# Designing an antibody Fv against a GIY-YIG nuclease family protein

The target is a GIY-YIG nuclease family protein from Eubacteriales: MYYTYILRCSDNSLYTGITADINRRMSEHFSQNEKCAKYTRTHKAAKLESVWISENRATASKLEYHIKQLTKKQKENIISDKSLALLNKIIPIGNYKYSDIELNIQSK

The starting Fv, numbered sequentially along each chain: VH: QVQLQQPGAELVMPGASVKLSCKASGYIFTDAFFHWVKQRPGEGLEWIGEIDPEEGKVNDNQKFKGKATLTVDKSSSTAYMQLSSLTSEDSAVYYCAREELEDLSIYGMQYWGQGTSVTVSS VL: DIQMTQSPSSLSASLGGKVTITCKASQDIDYLLAWYQHKPGKGPRLLIHYAKNLRPGIPSRFSGSGSGRDYSFSISNLEPVDIATYYCLQLDVVQTFGAGTKLELK

In silico complex, binder last:
Amino acid sequence: MYYTYILRCSDNSLYTGITADINRRMSEHFSQNEKCAKYTRTHKAAKLESVWISENRATASKLEYHIKQLTKKQKENIISDKSLALLNKIIPIGNYKYSDIELNIQSK
Amino acid sequence: QVQLQQPGAELVMPGASVKLSCKASGYIFTDAFFHWVKQRPGEGLEWIGEIDPEEGKVNDNQKFKGKATLTVDKSSSTAYMQLSSLTSEDSAVYYCAREELEDLSIYGMQYWGQGTSVTVSS
Amino acid sequence: DIQMTQSPSSLSASLGGKVTITCKASQDIDYLLAWYQHKPGKGPRLLIHYAKNLRPGIPSRFSGSGSGRDYSFSISNLEPVDIATYYCLQLDVVQTFGAGTKLELK
Repeated sequence: MYYTYILRCSDNSLYTGITADINRRMSEHFSQNEKCAKYTRTHKAAKLESVWISENRATASKLEYHIKQLTKKQKENIISDKSLALLNKIIPIGNYKYSDIELNIQSK
Repeated sequence: QVQLQQPGAELVMPGASVKLSCKASGYIFTDAFFHWVKQRPGEGLEWIGEIDPEEGKVNDNQKFKGKATLTVDKSSSTAYMQLSSLTSEDSAVYYCAREELEDLSIYGMQYWGQGTSVTVSS
Repeated sequence: DIQMTQSPSSLSASLGGKVTITCKASQDIDYLLAWYQHKPGKGPRLLIHYAKNLRPGIPSRFSGSGSGRDYSFSISNLEPVDIATYYCLQLDVVQTFGAGTKLELK
């Protein structure tokens, strides 16, 4: 399984990424260790807002790419609606399952 | 910024095995893959497989099952490919490459080694 | 496995001209395709990813297009440094290179 995720940073910006291990990746982002993203190194991760499960890296990468092309308002709609409907005519959104593991990681 | 170091050449006997190395240096993101690519003299590029250095998960070309074994030492950021039961068909240049998913959302192998020339001769 | 049919196998073109190379996949790859330049004695160089997007630092005279199964790569205003072999790569699960296109200048 592979994960496509949206993080909210402390400056209220949004970061999109993919990973094979969501718990490990969130630990790296939230601790800002040397393995976190370039972006989250200077924009501290505050909350995991949205997680989408797919079968493999190629499928997750397709979603990541198209989310990154969206405006911030459109990304906020994905977060609030828990839905990829706005991408329905661009990618086969049925390949993605919303995940309840968007628990608040407030390790501090 | 990532640089990949491969040995320049390996001369090996038929029926033997060889373990090729690819050491990554520079700034390294955890969501990345090492890839291996084969090119025989006068032929095109052929993808062998990829390995996730954090999970050790391999995704490879079935053509190379039993021929190529991918491993990684994540503490040293070094990928390895072992080629077994070598024949003249295995004489080729073998490239390692690294795909980093975090760098400007680039999809594909961004960083390449210079290749290792493997020659199988009796 | 996804098969990639790359055409032509070789090209000869004039300085300042334009060439187009095509790749056809055996199934829909949904833009997961890259274009590489390969010169002897060096590792390949990623030019274009996700079918259409230039890697930062690549000149705008390189371009990519296409969708579904059918993709194209073009070089305009050809320069001597463009002498190389060019490959498409599909990245959906098990990755597959096209057979390559050798570019020569007249």

All structures and outcomes here are computed, and none was measured in a lab.

## Step 1

VH Leu104 and VL Tyr31 have no stable target contact. What happens to binding with VH L104Y and VL Y31I?

Predicted binding improves greatly, and this pair becomes the reference. VH Tyr104 grazes target Glu64 and Lys68, while VL Ile31 rests against target Tyr65. The pose shifts: VH Ile106 meets target Arg57, Ala58 and Ser61, and VH Tyr27 and Phe29 disengage. Better seating may explain the gain, but neither replacement can be credited alone.

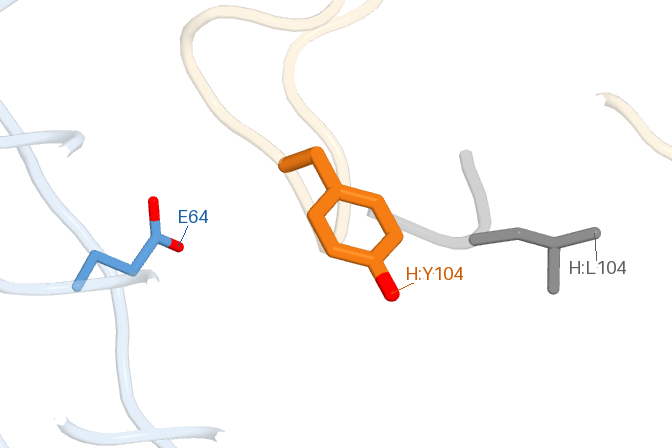
VH L104Y near target Glu64, with the old binder overlaid on the new pose (old side chain gray, new orange, target blue). Dashes in these pictures mark polar contacts in a single prediction; the description keeps to bonds found in a majority of the models.

## Step 2

VH Ser105 touches target Ile18, and its backbone hydrogen-bonds to target Arg57. S105V: keep or toss?

Toss, as predicted binding worsens. Valine only brushes target Ile18, Glu64 and Lys68, and the backbone bond disappears. A side chain without a hydroxyl may suit these charged neighbors poorly.

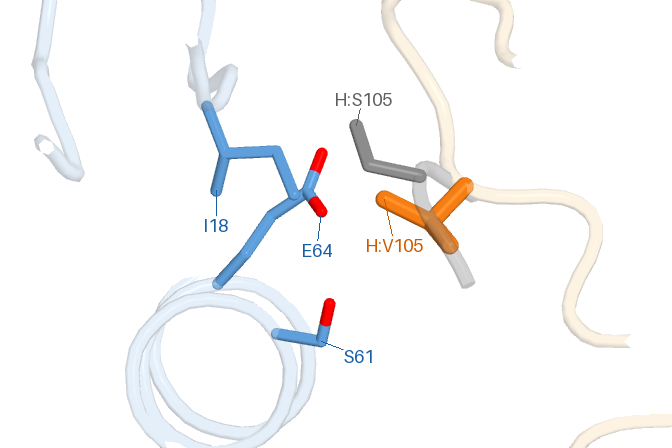
VH S105V with target Ile18, Ser61 and Glu64.

## Step 3

VH Asp52 has no lasting contact, and VH Ser105 still meets target Ile18 and Arg57. Is binding preserved with D52E and S105T?

It is predicted to be essentially preserved, and the reference stays. Glu52 remains unengaged, while Thr105 hydrogen-bonds to target Glu64. Threonine is branched like valine, which suggests that the hydroxyl matters more than shape.

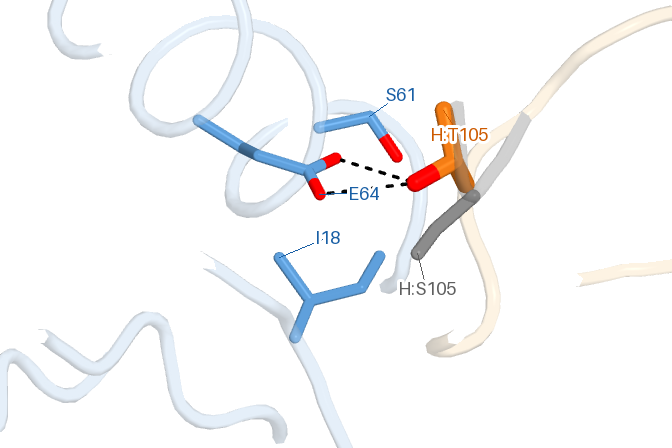
VH S105T with target Ile18, Ser61 and Glu64.

## Step 4

VL Val93 lies against target Asn56. How does V93M change binding?

It leaves modelled binding about as is and is not adopted. Methionine trades Asn56 for a glancing touch on target Ala58, so its extra length apparently finds little to fill.

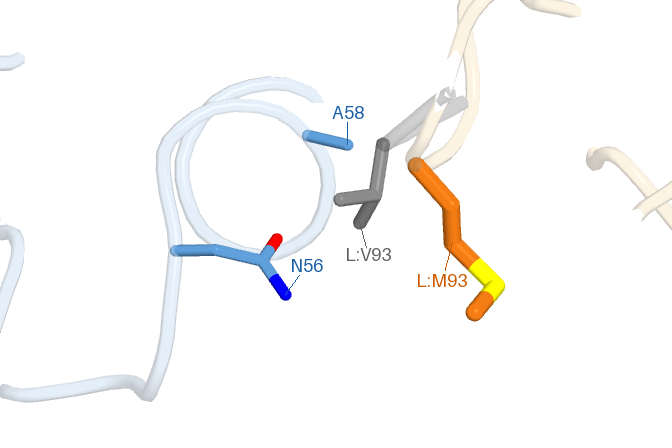
VL V93M with target Asn56 and Ala58.

## Step 5

VH Lys57 makes no persistent target contact. Is K57D expected to enhance or reduce affinity?

Neither is expected, so lysine stays. Aspartate also finds no partner, which probably explains why reversing the charge matters so little.

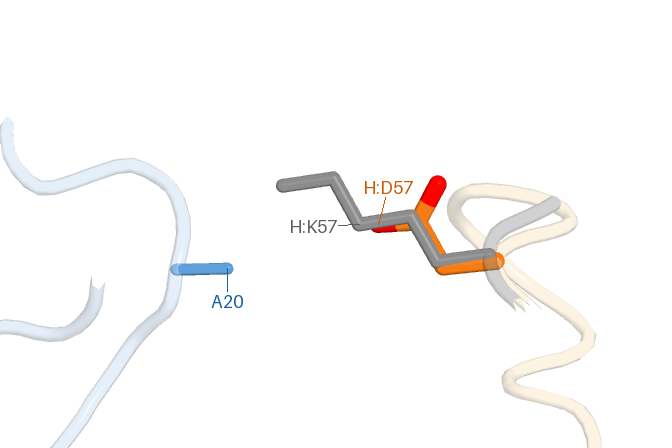
VH K57D with target Ala20.

## Step 6

VH Lys57 is unengaged, and VH Glu102 sits against target Lys38. What happens to binding with K57F and E102Y?

It probably deteriorates sharply, and both are dropped. Phe57 finds no partner, Tyr102 only skims target Arg25 and Lys38, and VH Ile106 loses its hold. Removing an acid from basic surroundings is a plausible cause, though the two effects are not separated.

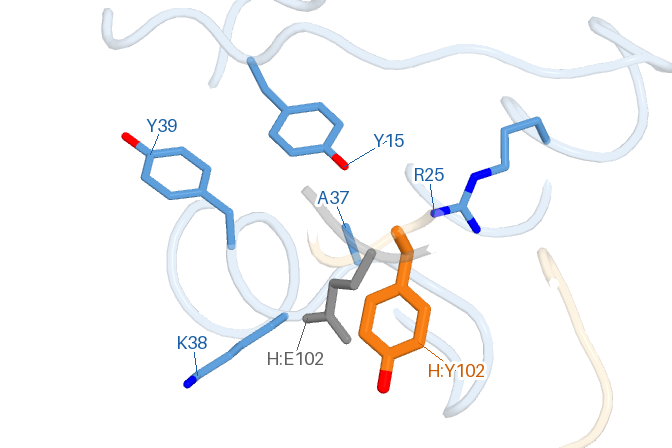
VH E102Y with target Tyr15, Arg25, Ala37, Lys38 and Tyr39.

## Step 7

VH Ile106 covers target Arg57, Ala58 and Ser61, while VL Ile31 touches target Tyr65. VH I106P with VL I31Y: keep or toss?

Toss, since predicted binding falls steeply. Pro106 loses Ala58, and the restored VL Tyr31 still reaches Tyr65. New contacts from VH Tyr104 to target Tyr2, Thr19 and Ala20 do not compensate. Proline may constrain the loop badly, but the reversion could also contribute.

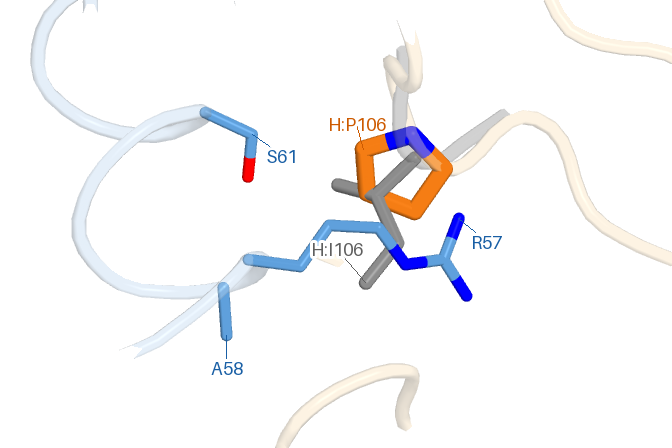
VH I106P with target Arg57, Ala58 and Ser61.

## Step 8

VH Glu54 forms a salt bridge with target Lys35 and VH Glu55 with target Arg24, but they also lie near target Glu28 and Asp21, respectively. Is binding preserved with E54D and E55P?

Essentially yes, in the prediction, and the reference is unchanged. Neither new residue holds a contact. The lost attraction and the relieved repulsion may roughly cancel.

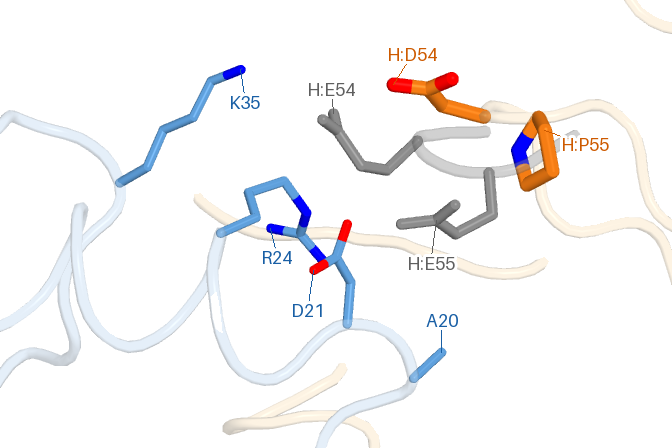
VH E54D and E55P with target Ala20, Asp21, Arg24 and Lys35.

## Step 9

VL Leu91 lightly touches target Ala58. How does L91F change binding?

It severely erodes predicted binding and is discarded. Phenylalanine touches Ala58 just as lightly, yet the pose shifts and VH Ile106 loses its contacts, while VH Asp103 and Ser105 gain others. The larger ring may disturb how the heavy-chain loop sits.

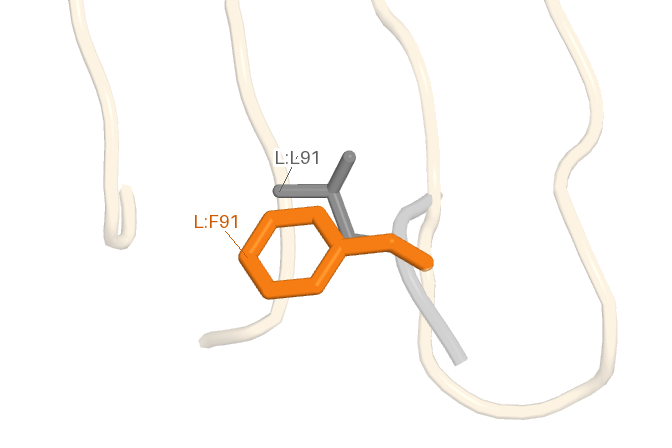
VL L91F, with no target residue near enough to draw.

## Step 10

VL Gln95 grazes target Arg57. Is Q95R expected to enhance or reduce affinity?

It is expected to do neither, so glutamine stays. The new arginine puts a positive charge near target Arg57, and the contacts do not explain why this is tolerated.

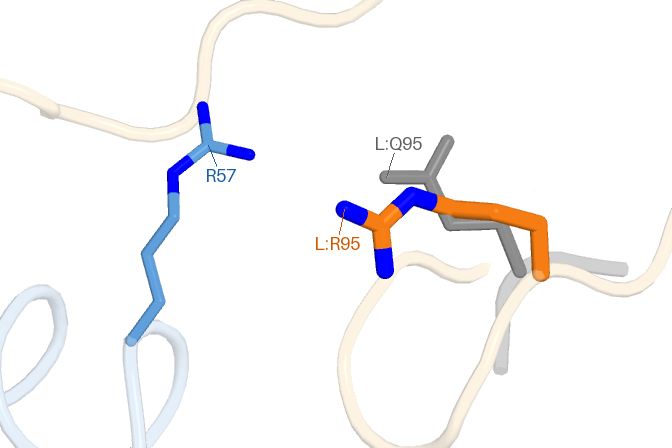
VL Q95R with target Arg57.

## Step 11

VH Asp31 makes only slight contact with target Glu34 and Lys35. What happens to binding with D31Y?

It probably improves, and this design becomes the reference. Tyr31 hydrogen-bonds to target Glu28, plausibly because it offers reach and a donor that aspartate lacks. Elsewhere, the VH Glu102 backbone bonds to target Arg25 and VH Tyr104 meets target Tyr2, although VH Asp103 nears the like-charged target Glu64.

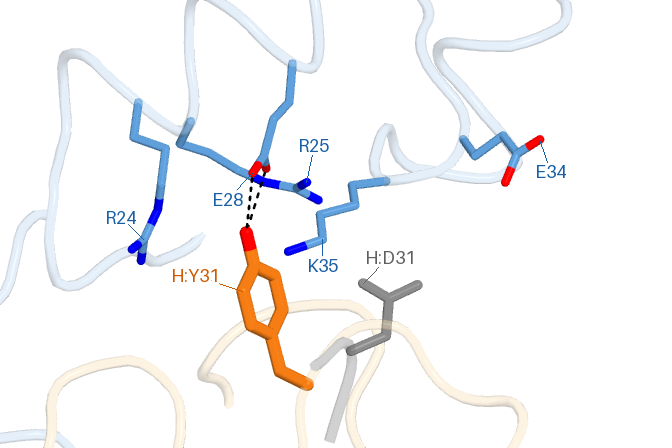
VH D31Y with target Arg24, Arg25, Glu28, Glu34 and Lys35.

## Step 12

VH Phe33 leans on target Arg57, and VL Leu32 on target Ala58 and Lys62. VH F33D with VL L32F: keep or toss?

Toss, because predicted binding is far worse. Asp33 forms a salt bridge with Arg57, and VL Phe32 swaps Ala58 for target Tyr65. VH contacts with target Arg24 and Lys35 are rearranged or lost, and VH Glu102 loses its bond to target Arg25. Either replacement could be responsible, and the new salt bridge does not rescue the pair.

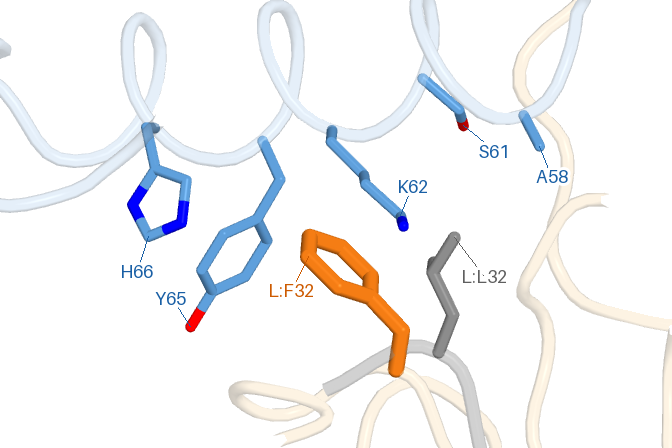
VL L32F with target Ala58, Ser61, Lys62, Tyr65 and His66.

## Step 13

VH Phe33 still rests on target Arg57. Is binding preserved with F33Y?

No, it is predicted to be reduced, so phenylalanine stays. Tyrosine keeps Arg57 and hydrogen-bonds to target Tyr2, but VH Glu102 and Asp103 lose bonds to target Arg25, Lys38 and Tyr5. Accommodating the hydroxyl may displace that neighboring loop.

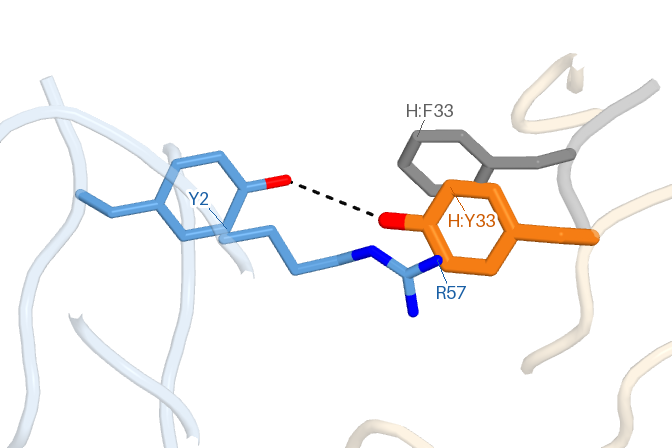
VH F33Y with target Tyr2 and Arg57.

## Step 14

VH Asp103 hydrogen-bonds to target Tyr5 and Tyr15 and forms a salt bridge with target Arg25, close to target Glu64. How does D103F change binding?

It erodes modelled binding and is dropped. Phenylalanine touches target Lys38 instead, and VH Glu102 and Tyr104 lose backbone bonds. The carboxylate's partners appear to outweigh any repulsion from Glu64.

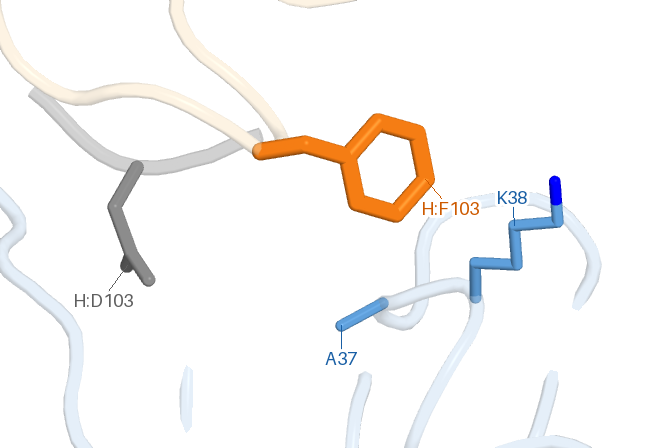
VH D103F with target Ala37 and Lys38, the old binder overlaid on the new pose.

## Step 15

VH Ser105 now hydrogen-bonds to target Glu64, while VL Asp30 touches target Lys62 and bonds to target His66. Are VH S105T and VL D30N expected to enhance or reduce affinity?

Little change is expected, and the reference stands. Both hydrogen bonds survive, suggesting that polar groups suffice here and the charge on VL Asp30 is dispensable.

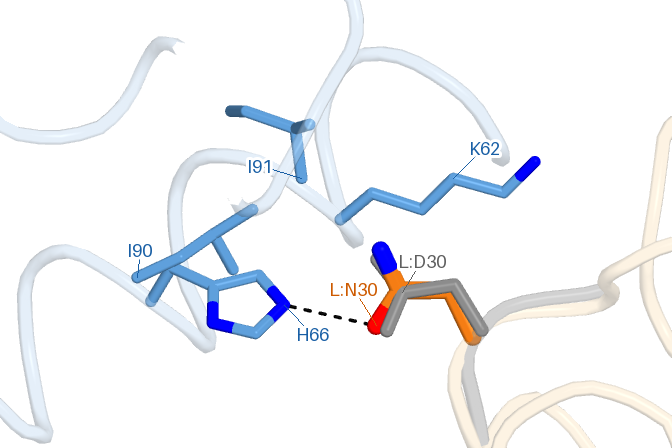
VL D30N with target Lys62, His66, Ile90 and Ile91.

## Step 16

VH Tyr104 nestles among target Tyr2, Ile18, Thr19, Ala20 and Arg57, with backbone bonds to Ile18 and Arg57. What happens to binding with Y104N?

It probably deteriorates, so tyrosine stays. Asparagine bonds to target Tyr5 but gives up those contacts, and VH Asp103 loses its bonds to target Tyr5 and Tyr15. The broad ring likely helps hold the loop in place.

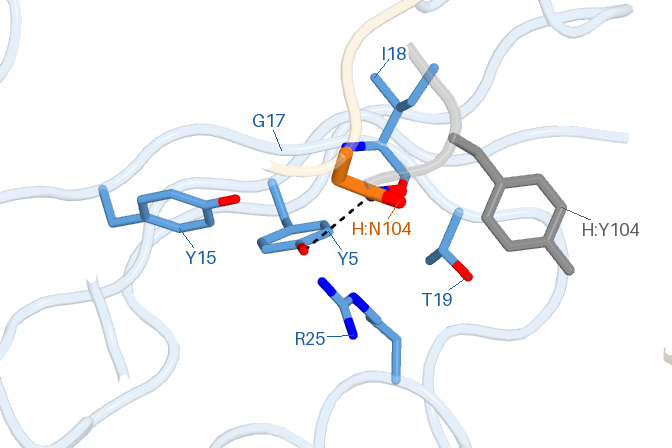
VH Y104N with target Tyr5, Tyr15, Gly17, Ile18, Thr19 and Arg25, the old binder overlaid on the new pose.

## What the predictions favor

The best design comes from step 11 and carries VH D31Y, VH L104Y and VL Y31I. Its modelled interface is confident, and its predicted binding is far better than the start's.

Its sequence: VH: QVQLQQPGAELVMPGASVKLSCKASGYIFTYAFFHWVKQRPGEGLEWIGEIDPEEGKVNDNQKFKGKATLTVDKSSSTAYMQLSSLTSEDSAVYYCAREELEDYSIYGMQYWGQGTSVTVSS VL: DIQMTQSPSSLSASLGGKVTITCKASQDIDILLAWYQHKPGKGPRLLIHYAKNLRPGIPSRFSGSGSGRDYSFSISNLEPVDIATYYCLQLDVVQTFGAGTKLELK

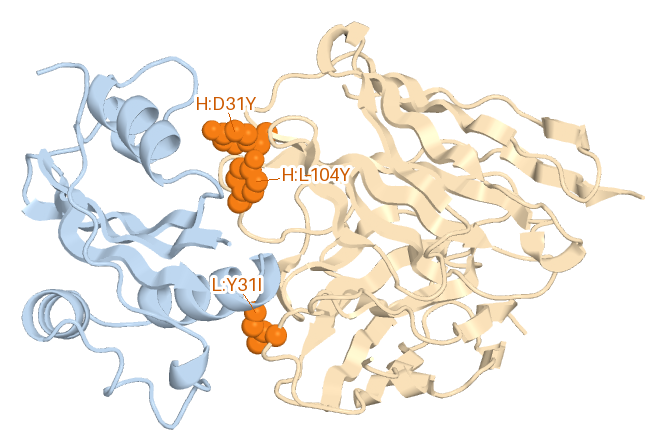
The final complex, with the target pale blue, the binder pale orange and the changed side chains as orange spheres.

The predictions favor an interface centered on the third VH loop: an acid at 103 for target Tyr5, Tyr15 and Arg25, a large aromatic at 104 beside target Ile18, and a small hydroxyl at 105 for target Glu64. VH Glu102 and Ile106 also seem worth keeping, though each was changed only in a pair.

Around that loop, they favor tyrosine at VH 31 for target Glu28 and phenylalanine at VH 33 for target Arg57, which also pairs with VH Glu50 and Glu99. VL Ile31 and Leu32 supply aliphatic contact along target Ala58, Lys62 and Tyr65. VH 52, 54, 55 and 57 and VL 30, 93 and 95 tolerate the replacements tried.

The predictions disfavor an aromatic at VL 91, valine at VH 105, and new hydrogen bonds or salt bridges that come at the expense of the central loop's contacts.